# Nanobody variants against a predicted bacterial nucleotidyltransferase

Target, a predicted nucleotidyltransferase from bacteria: MFTETEIQALVNKIVQRIQPEKVIVFGSYAKGTATYKSDLDLFVIKDTYLPPSSRALEVRPLLSQLLLKVDVHVYTPEEVEVYIAEQYSFVYSVMKTGKVWYDKSKAAV

Starting nanobody, numbered sequentially along its chain: QLQLVESGGGLVQAGGSMRLSCAASRNIANLPVGWHRQAPGKQRELVAKIRRERTNYADSVKGRFTISRDNTKNTVYLQMNSLKVEDTAVYYCAAGDPRSRQGYWGQGTQVTVSS

Co-folded model of the target and the binder:
Amino acid sequence: MFTETEIQALVNKIVQRIQPEKVIVFGSYAKGTATYKSDLDLFVIKDTYLPPSSRALEVRPLLSQLLLKVDVHVYTPEEVEVYIAEQYSFVYSVMKTGKVWYDKSKAAV
Amino acid sequence: QLQLVESGGGLVQAGGSMRLSCAASRNIANLPVGWHRQAPGKQRELVAKIRRERTNYADSVKGRFTISRDNTKNTVYLQMNSLKVEDTAVYYCAAGDPRSRQGYWGQGTQVTVSS
Repeated sequence: MFTETEIQALVNKIVQRIQPEKVIVFGSYAKGTATYKSDLDLFVIKDTYLPPSSRALEVRPLLSQLLLKVDVHVYTPEEVEVYIAEQYSFVYSVMKTGKVWYDKSKAAV
Repeated sequence: QLQLVESGGGLVQAGGSMRLSCAASRNIANLPVGWHRQAPGKQRELVAKIRRERTNYADSVKGRFTISRDNTKNTVYLQMNSLKVEDTAVYYCAAGDPRSRQGYWGQGTQVTVSS
């Protein structure tokens, strides 16, 4: 299981590597129901023009060093805007139930 | 498919101005469009982005560059003022489609700033 300290360290490395707008933890770790079997689910908001399958490649070396599985989902701010209005979308669920672990706009203020 | 064609590049003296155009093959009024540049030996970097009423700029160009659009011509512009030798690069236009999550790029246009 990931500890809070380990999650924060990973988030910090991701922020340094790709400079996202926001990093959100969702799923069982955000709900407080994680077990030793649970994946860590990360939702990353970042400007990119890459196809979805290529967006996480830059952070893959950080993840491959870990014994536990991490799922990384990268969306642009514009994609979030489109899908957050759809009540049953994946994005809507993440934004409603996820926990923000990094927000570039608050760090800059 | 979306096709993007950049124009307006060339040679300009330092302190001068230049306007780049990015003509799209279809309506791009609701798409995020960005100008990127790549200098020799450097990575491609985002310079300016526009979506609807929002604009964003790299710190290195704030106050000197202005991104704008003309939706009647499906064209996005980059007005570059107070040009420096450091602005020399190939400039690329890119657009994203948030629904399909696809990105589209132009071929690039060279901007050369001489001292």

Nothing here is measured in a lab: the structures are computed, and each effect is judged from the predicted interface.

1. The swap p.Arg101Val replaces a CDR3 arginine that lies against target Pro52, Tyr75 and Glu79, forms a salt bridge with Glu79 and hydrogen-bonds to the Val74 backbone. The predicted loss is large. No reliable pose emerges, probably because valine has neither the reach nor the charge for these interactions. Arg101 stays.

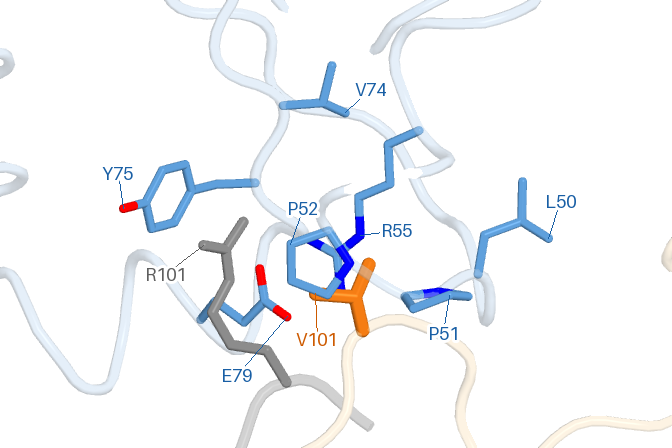
The swap p.Arg101Val overlaid on the earlier pose, with the old side chain gray, the new one orange and target residues, including Pro52, Tyr75 and Glu79, blue. Dashes in these pictures mark polar contacts in a single prediction; the discussion ignores those that don't recur across predictions.

2. In p.Ala94Arg, a CDR3 alanine resting against target Tyr49 becomes long and charged. This variant is predicted to bind far more weakly and is set aside. Its placement is uncertain, which suggests that arginine does not fit beside the tyrosine ring.

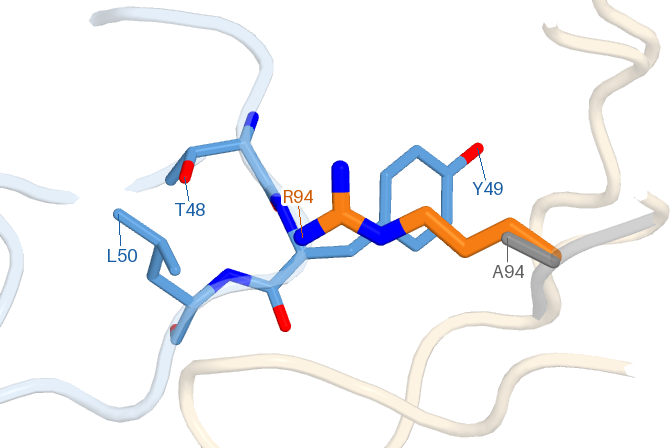
The swap p.Ala94Arg on the earlier pose, with target Thr48, Tyr49 and Leu50.

3. This variant combines p.Lys49Asn and p.Arg101Ala. The CDR2 lysine forms salt bridges with target Asp47 and Glu78, and the arginine pairs with target Glu79. Predicted affinity is much lower, so neither swap is kept. The complex has no dependable pose. Lost charge pairing is a likely cause, though the share of each swap is unknown.

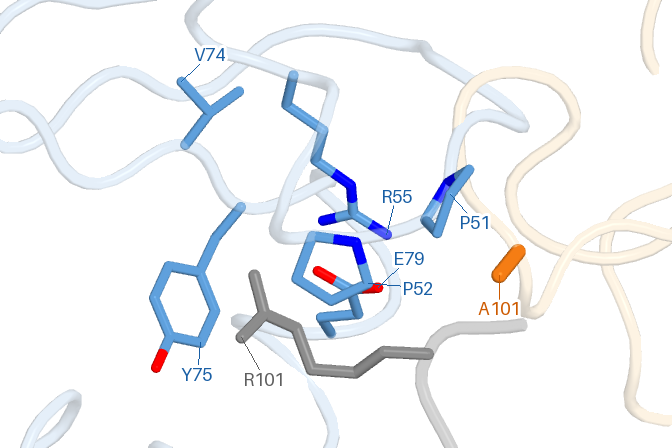
The swap p.Arg101Ala on the earlier pose, with target Pro52, Tyr75 and Glu79.

4. With p.Arg54Lys, a CDR2 residue that forms a salt bridge with target Glu81 becomes shorter but stays positive. The swap is predicted to be harmless, with no gain, and Arg54 remains. Lysine makes no lasting target contact, so this bridge appears to contribute little.

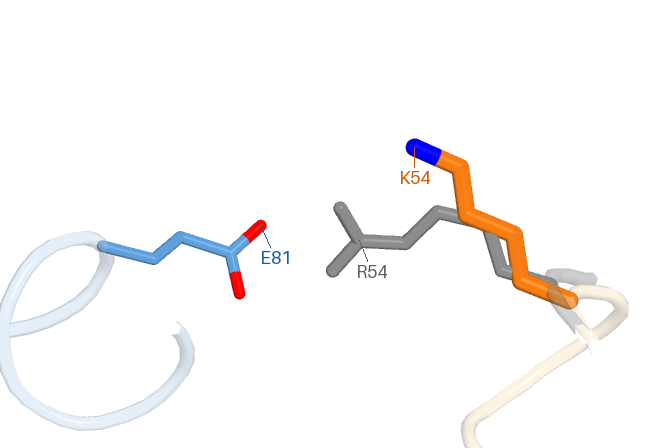
The swap p.Arg54Lys with target Glu81.

5. In CDR1, p.Pro32Val replaces a proline that sits against target Glu78. Predicted affinity is higher, and this becomes the working design. Valine touches the same glutamate, while contact with target Val82 passes from binder Arg99 to Pro98 and binder Gly34 loses its backbone hydrogen bond to target Tyr49. Removing proline's backbone constraint may let the loops settle more favorably.

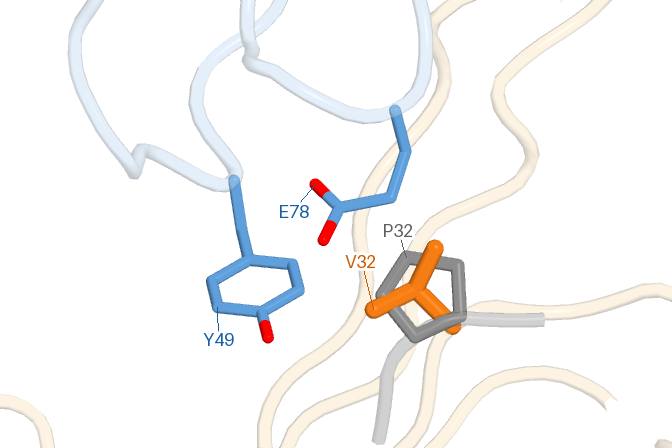
The swap p.Pro32Val with target Tyr49 and Glu78.

6. The swap p.Gly96Leu adds a side chain to a CDR3 position that only grazes target Tyr49. The variant is predicted to bind more tightly, and Leu96 is carried forward. Leucine lies against target Tyr49, Thr76 and Glu79, probably burying surface that glycine leaves uncovered.

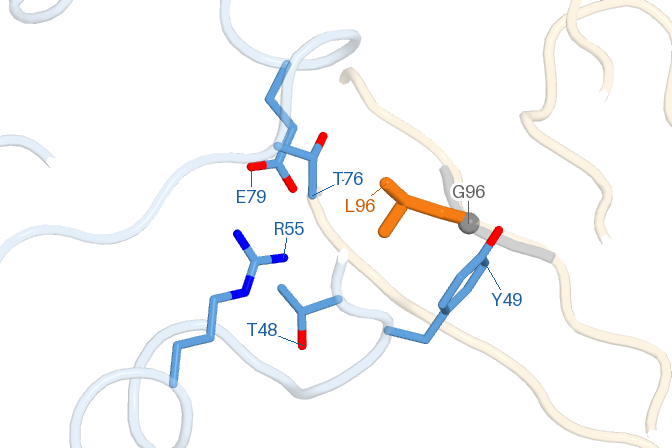
The swap p.Gly96Leu with target Tyr49, Thr76 and Glu79.

7. In p.Ala94Asp, the alanine against target Tyr49 becomes acidic. The result is a predicted loss, and alanine stays. Aspartate holds no steady contact, and the tyrosine loses binder Leu96 while meeting binder Arg44. Since charges of either sign fare worse here, the position seems to suit a small nonpolar group.

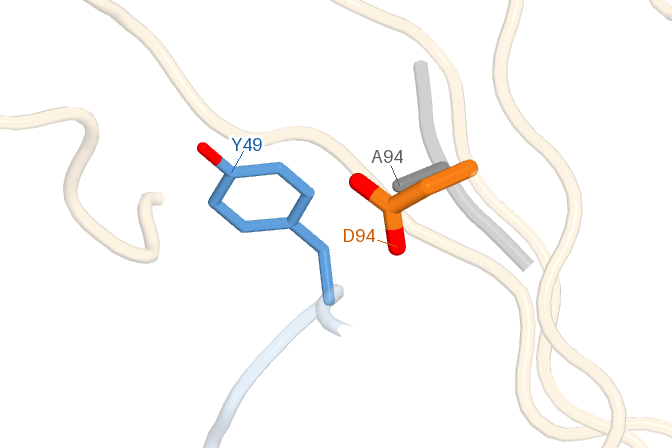
The swap p.Ala94Asp with target Tyr49.

8. This variant pairs p.Arg51Tyr in CDR2 with p.Gly103Ala in CDR3. The arginine touches target Glu78 and forms a salt bridge with Glu81, while the glycine just brushes target Tyr49. Together the swaps give a predicted gain, and both enter the working design. Binder Tyr51 keeps the Glu78 contact without the bridge. Binder Ala103 rests on Tyr49, and the Gly34 hydrogen bond returns. A closer fit around the target tyrosine may explain the gain, but neither swap can be credited alone.

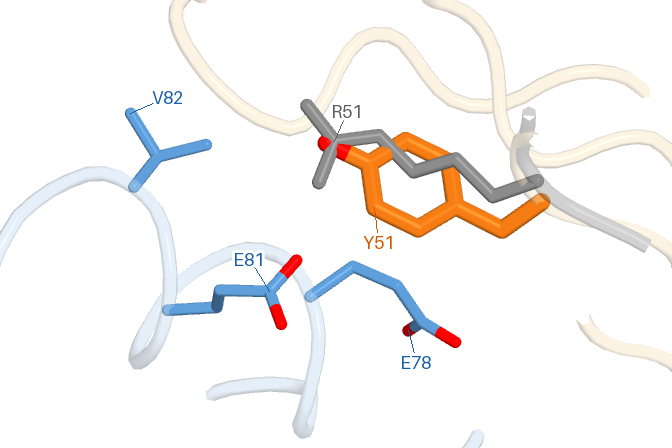
The swap p.Arg51Tyr with target Glu78, Glu81 and Val82.

9. The swap p.Gly34Phe puts a ring on the CDR1 residue whose backbone hydrogen-bonds to target Tyr49. It is predicted to be harmful and is dropped. Phenylalanine only skims target Asp47 and Thr48. Tyr49 loses the hydrogen bond and its packing with binder Leu96 and Ala103, touching binder Arg44 instead. The added bulk probably displaces the tyrosine from its niche.

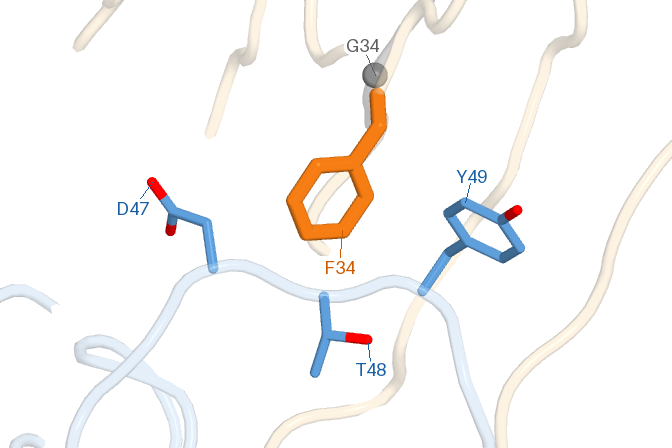
The swap p.Gly34Phe with target Asp47, Thr48 and Tyr49.

10. Here p.Leu96Ile accompanies p.Pro98Phe in CDR3. The leucine contacts target Tyr49, Thr76 and Glu79, and the proline contacts target Glu78, Glu79 and Val82. The variant is far inferior by the score, so the working design stands. There is no trustworthy pose to explain why. Branching near the backbone at 96, a bulky ring at 98, or both could distort the loop.

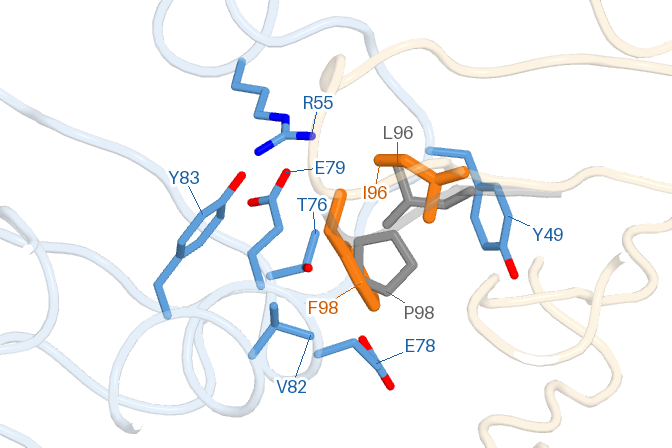
The swaps p.Leu96Ile and p.Pro98Phe with target Tyr49, Thr76, Glu78, Glu79 and Val82.

11. This variant carries p.Arg99Ile and p.Arg101Thr. In CDR3, Arg99 touches target Val82, pairs with Glu86 and makes a backbone hydrogen bond to Tyr83, while Arg101 reaches target Pro52, Val74, Tyr75 and Glu79. Predicted affinity is far lower, and both arginines stay. Ile99 retains only the backbone bond. Thr101 touches Pro52 and Glu79 without arginine's polar bonds, and binder Leu96 loses Glu79. The first variant suggests that losing Arg101 could be enough, leaving the importance of Arg99 open.

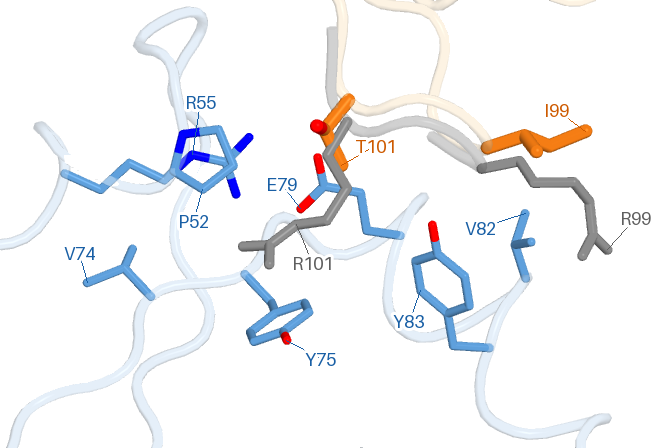
The swaps p.Arg99Ile and p.Arg101Thr with target Pro52, Glu79, Val82 and Tyr83.

12. The swap p.Lys49Asp reverses the charge of the binder lysine that bridges target Asp47 and Glu78. A large predicted loss follows, and lysine is retained. The variant cannot be placed with confidence, plausibly because attraction to these carboxylates turns into repulsion.

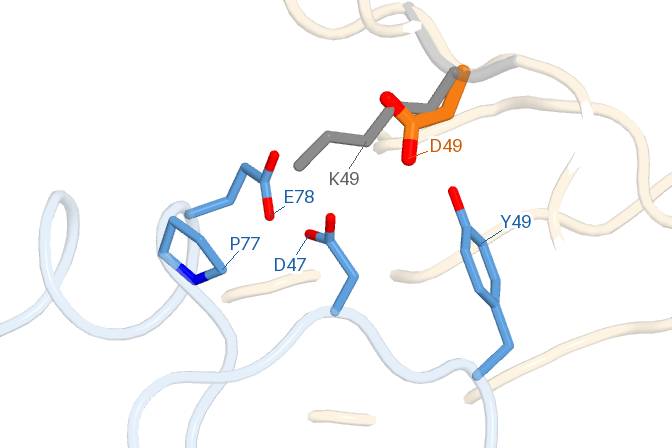
The swap p.Lys49Asp on the earlier pose, with target Asp47 and Glu78.

13. In p.Ala95Gly, a CDR3 residue in marginal contact with target Tyr49 gives up its methyl group. Predicted affinity is about the same, and the working design keeps alanine. Glycine's contact is just as marginal, so the methyl seems to matter little to the interface.

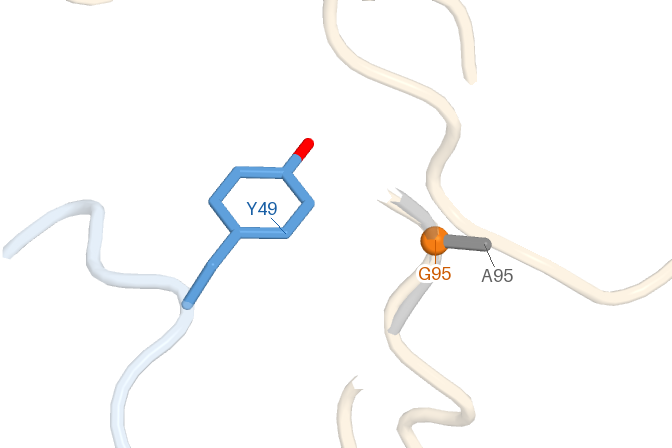
The swap p.Ala95Gly with target Tyr49.

14. With p.Val32Pro, the valine against target Glu78 reverts to the starting residue. The variant is predicted to bind more weakly, so Val32 stays. Proline still touches Glu78, and the contacts do not explain the difference. The result agrees with variant 5 and may reflect a backbone preference.

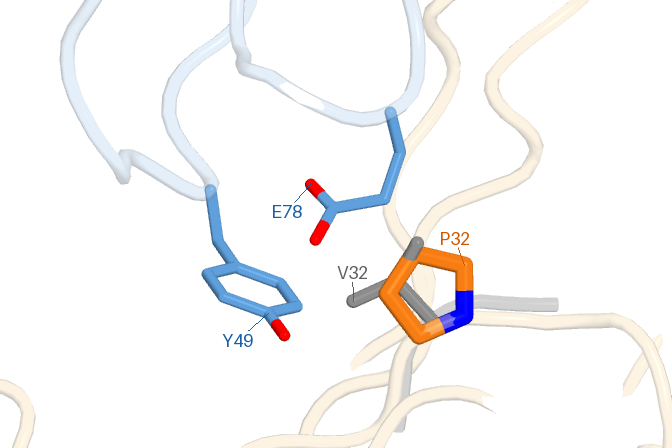
The swap p.Val32Pro with target Tyr49 and Glu78.

15. The swap p.Ala103Leu enlarges a side chain resting on target Tyr49. It is predicted to be harmful and is not kept. Leucine extends its contacts to target Leu50 and Pro51, but binder Gly34 loses its hydrogen bond, and binder Leu46 and Lys49 no longer pack against target Asp47. The larger group may wedge the neighboring surfaces apart.

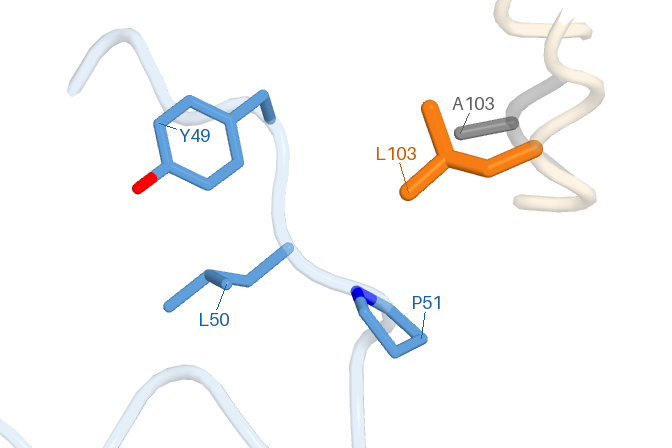
The swap p.Ala103Leu with target Tyr49, Leu50 and Pro51.

16. This variant joins p.Pro98Val to p.Arg101Met. The proline lies against target Glu78, Glu79 and Val82, and the arginine makes polar bonds to target Val74, Tyr75 and Glu79. The pair is far inferior by the score and is set aside. Both new residues keep their predecessors' packing partners, but methionine lacks the salt bridge and hydrogen bonds, and binder Leu96 loses Glu79. Packing alone seems insufficient at 101, although the valine may share responsibility.

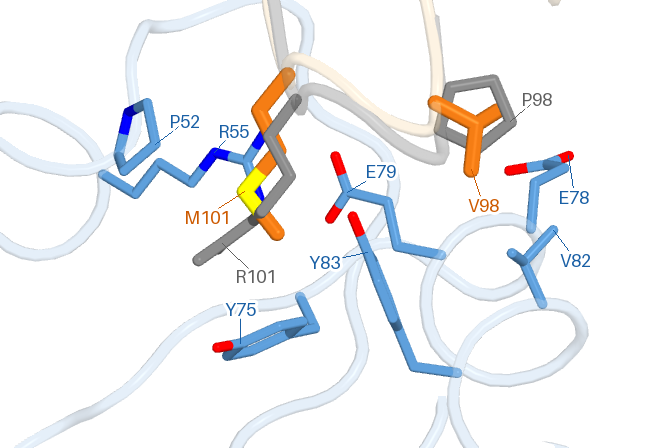
The swaps p.Pro98Val and p.Arg101Met with target Pro52, Tyr75, Glu78, Glu79 and Val82.

17. Here p.Pro98Gln replaces the proline against target Glu78, Glu79 and Val82, and p.Ala103Tyr replaces the alanine on target Tyr49. Predicted affinity is much lower, and neither swap is kept. Those contacts persist, and Tyr103 adds a hydrogen bond to the backbone of target Thr48. As in variant 15, however, binder Gly34 loses its hydrogen bond and Leu46 and Lys49 lose their packing against target Asp47. This points to crowding at 103, with the glutamine's part unresolved.

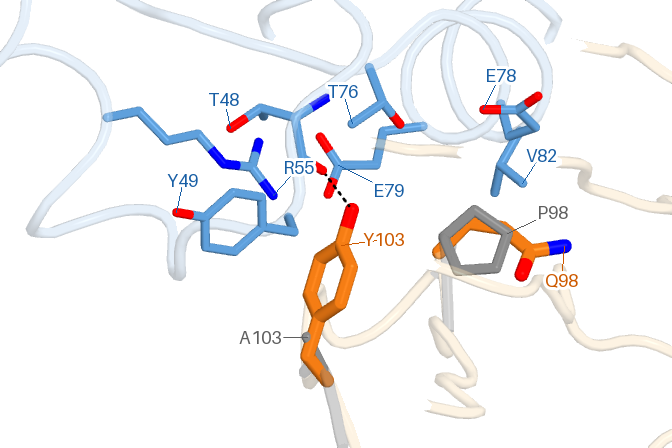
The swaps p.Pro98Gln and p.Ala103Tyr with target Thr48, Tyr49, Glu78, Glu79 and Val82.

The best design overall is variant 8, which carries p.Pro32Val, p.Arg51Tyr, p.Gly96Leu and p.Gly103Ala. Its interface is modelled with confidence, and its predicted affinity is far higher than that of the start.

Final sequence: QLQLVESGGGLVQAGGSMRLSCAASRNIANLVVGWHRQAPGKQRELVAKIYRERTNYADSVKGRFTISRDNTKNTVYLQMNSLKVEDTAVYYCAALDPRSRQAYWGQGTQVTVSS

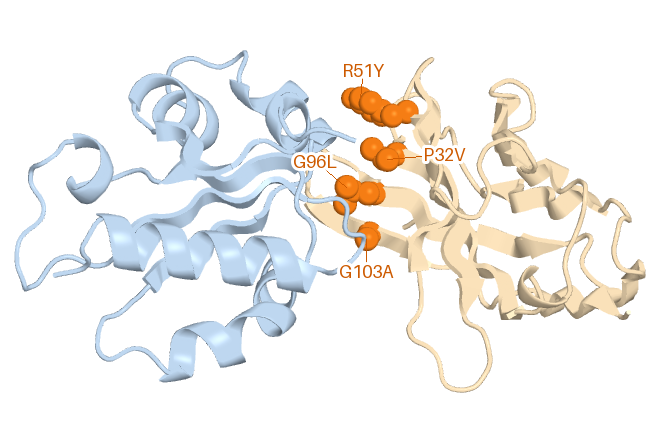
The whole final complex, with the target pale blue, the binder pale orange and side chains that differ from the start as orange spheres.

The predictions favor a binder that meets the target's acidic residues with long, positive side chains: Lys49 for target Asp47 and Glu78, and Arg101 for target Glu79, with hydrogen bonds to Val74 and Tyr75. Every variant that replaces either residue shows a large predicted loss. Pairing with target Glu81 appears less important.

Around target Tyr49, the predictions favor a close nonpolar fit, with leucine at binder position 96, alanine at 94 and 103, and glycine at 34, alongside framework His36 and Trp105, which are not varied. Valine is preferred to proline at 32. Binder Tyr51, Pro98 and Arg99 are reasonable to keep, though none is tested alone. The changes to avoid are charge at 94, bulk at 34 or 103, an acid at 49 and loss of the arginine at 101.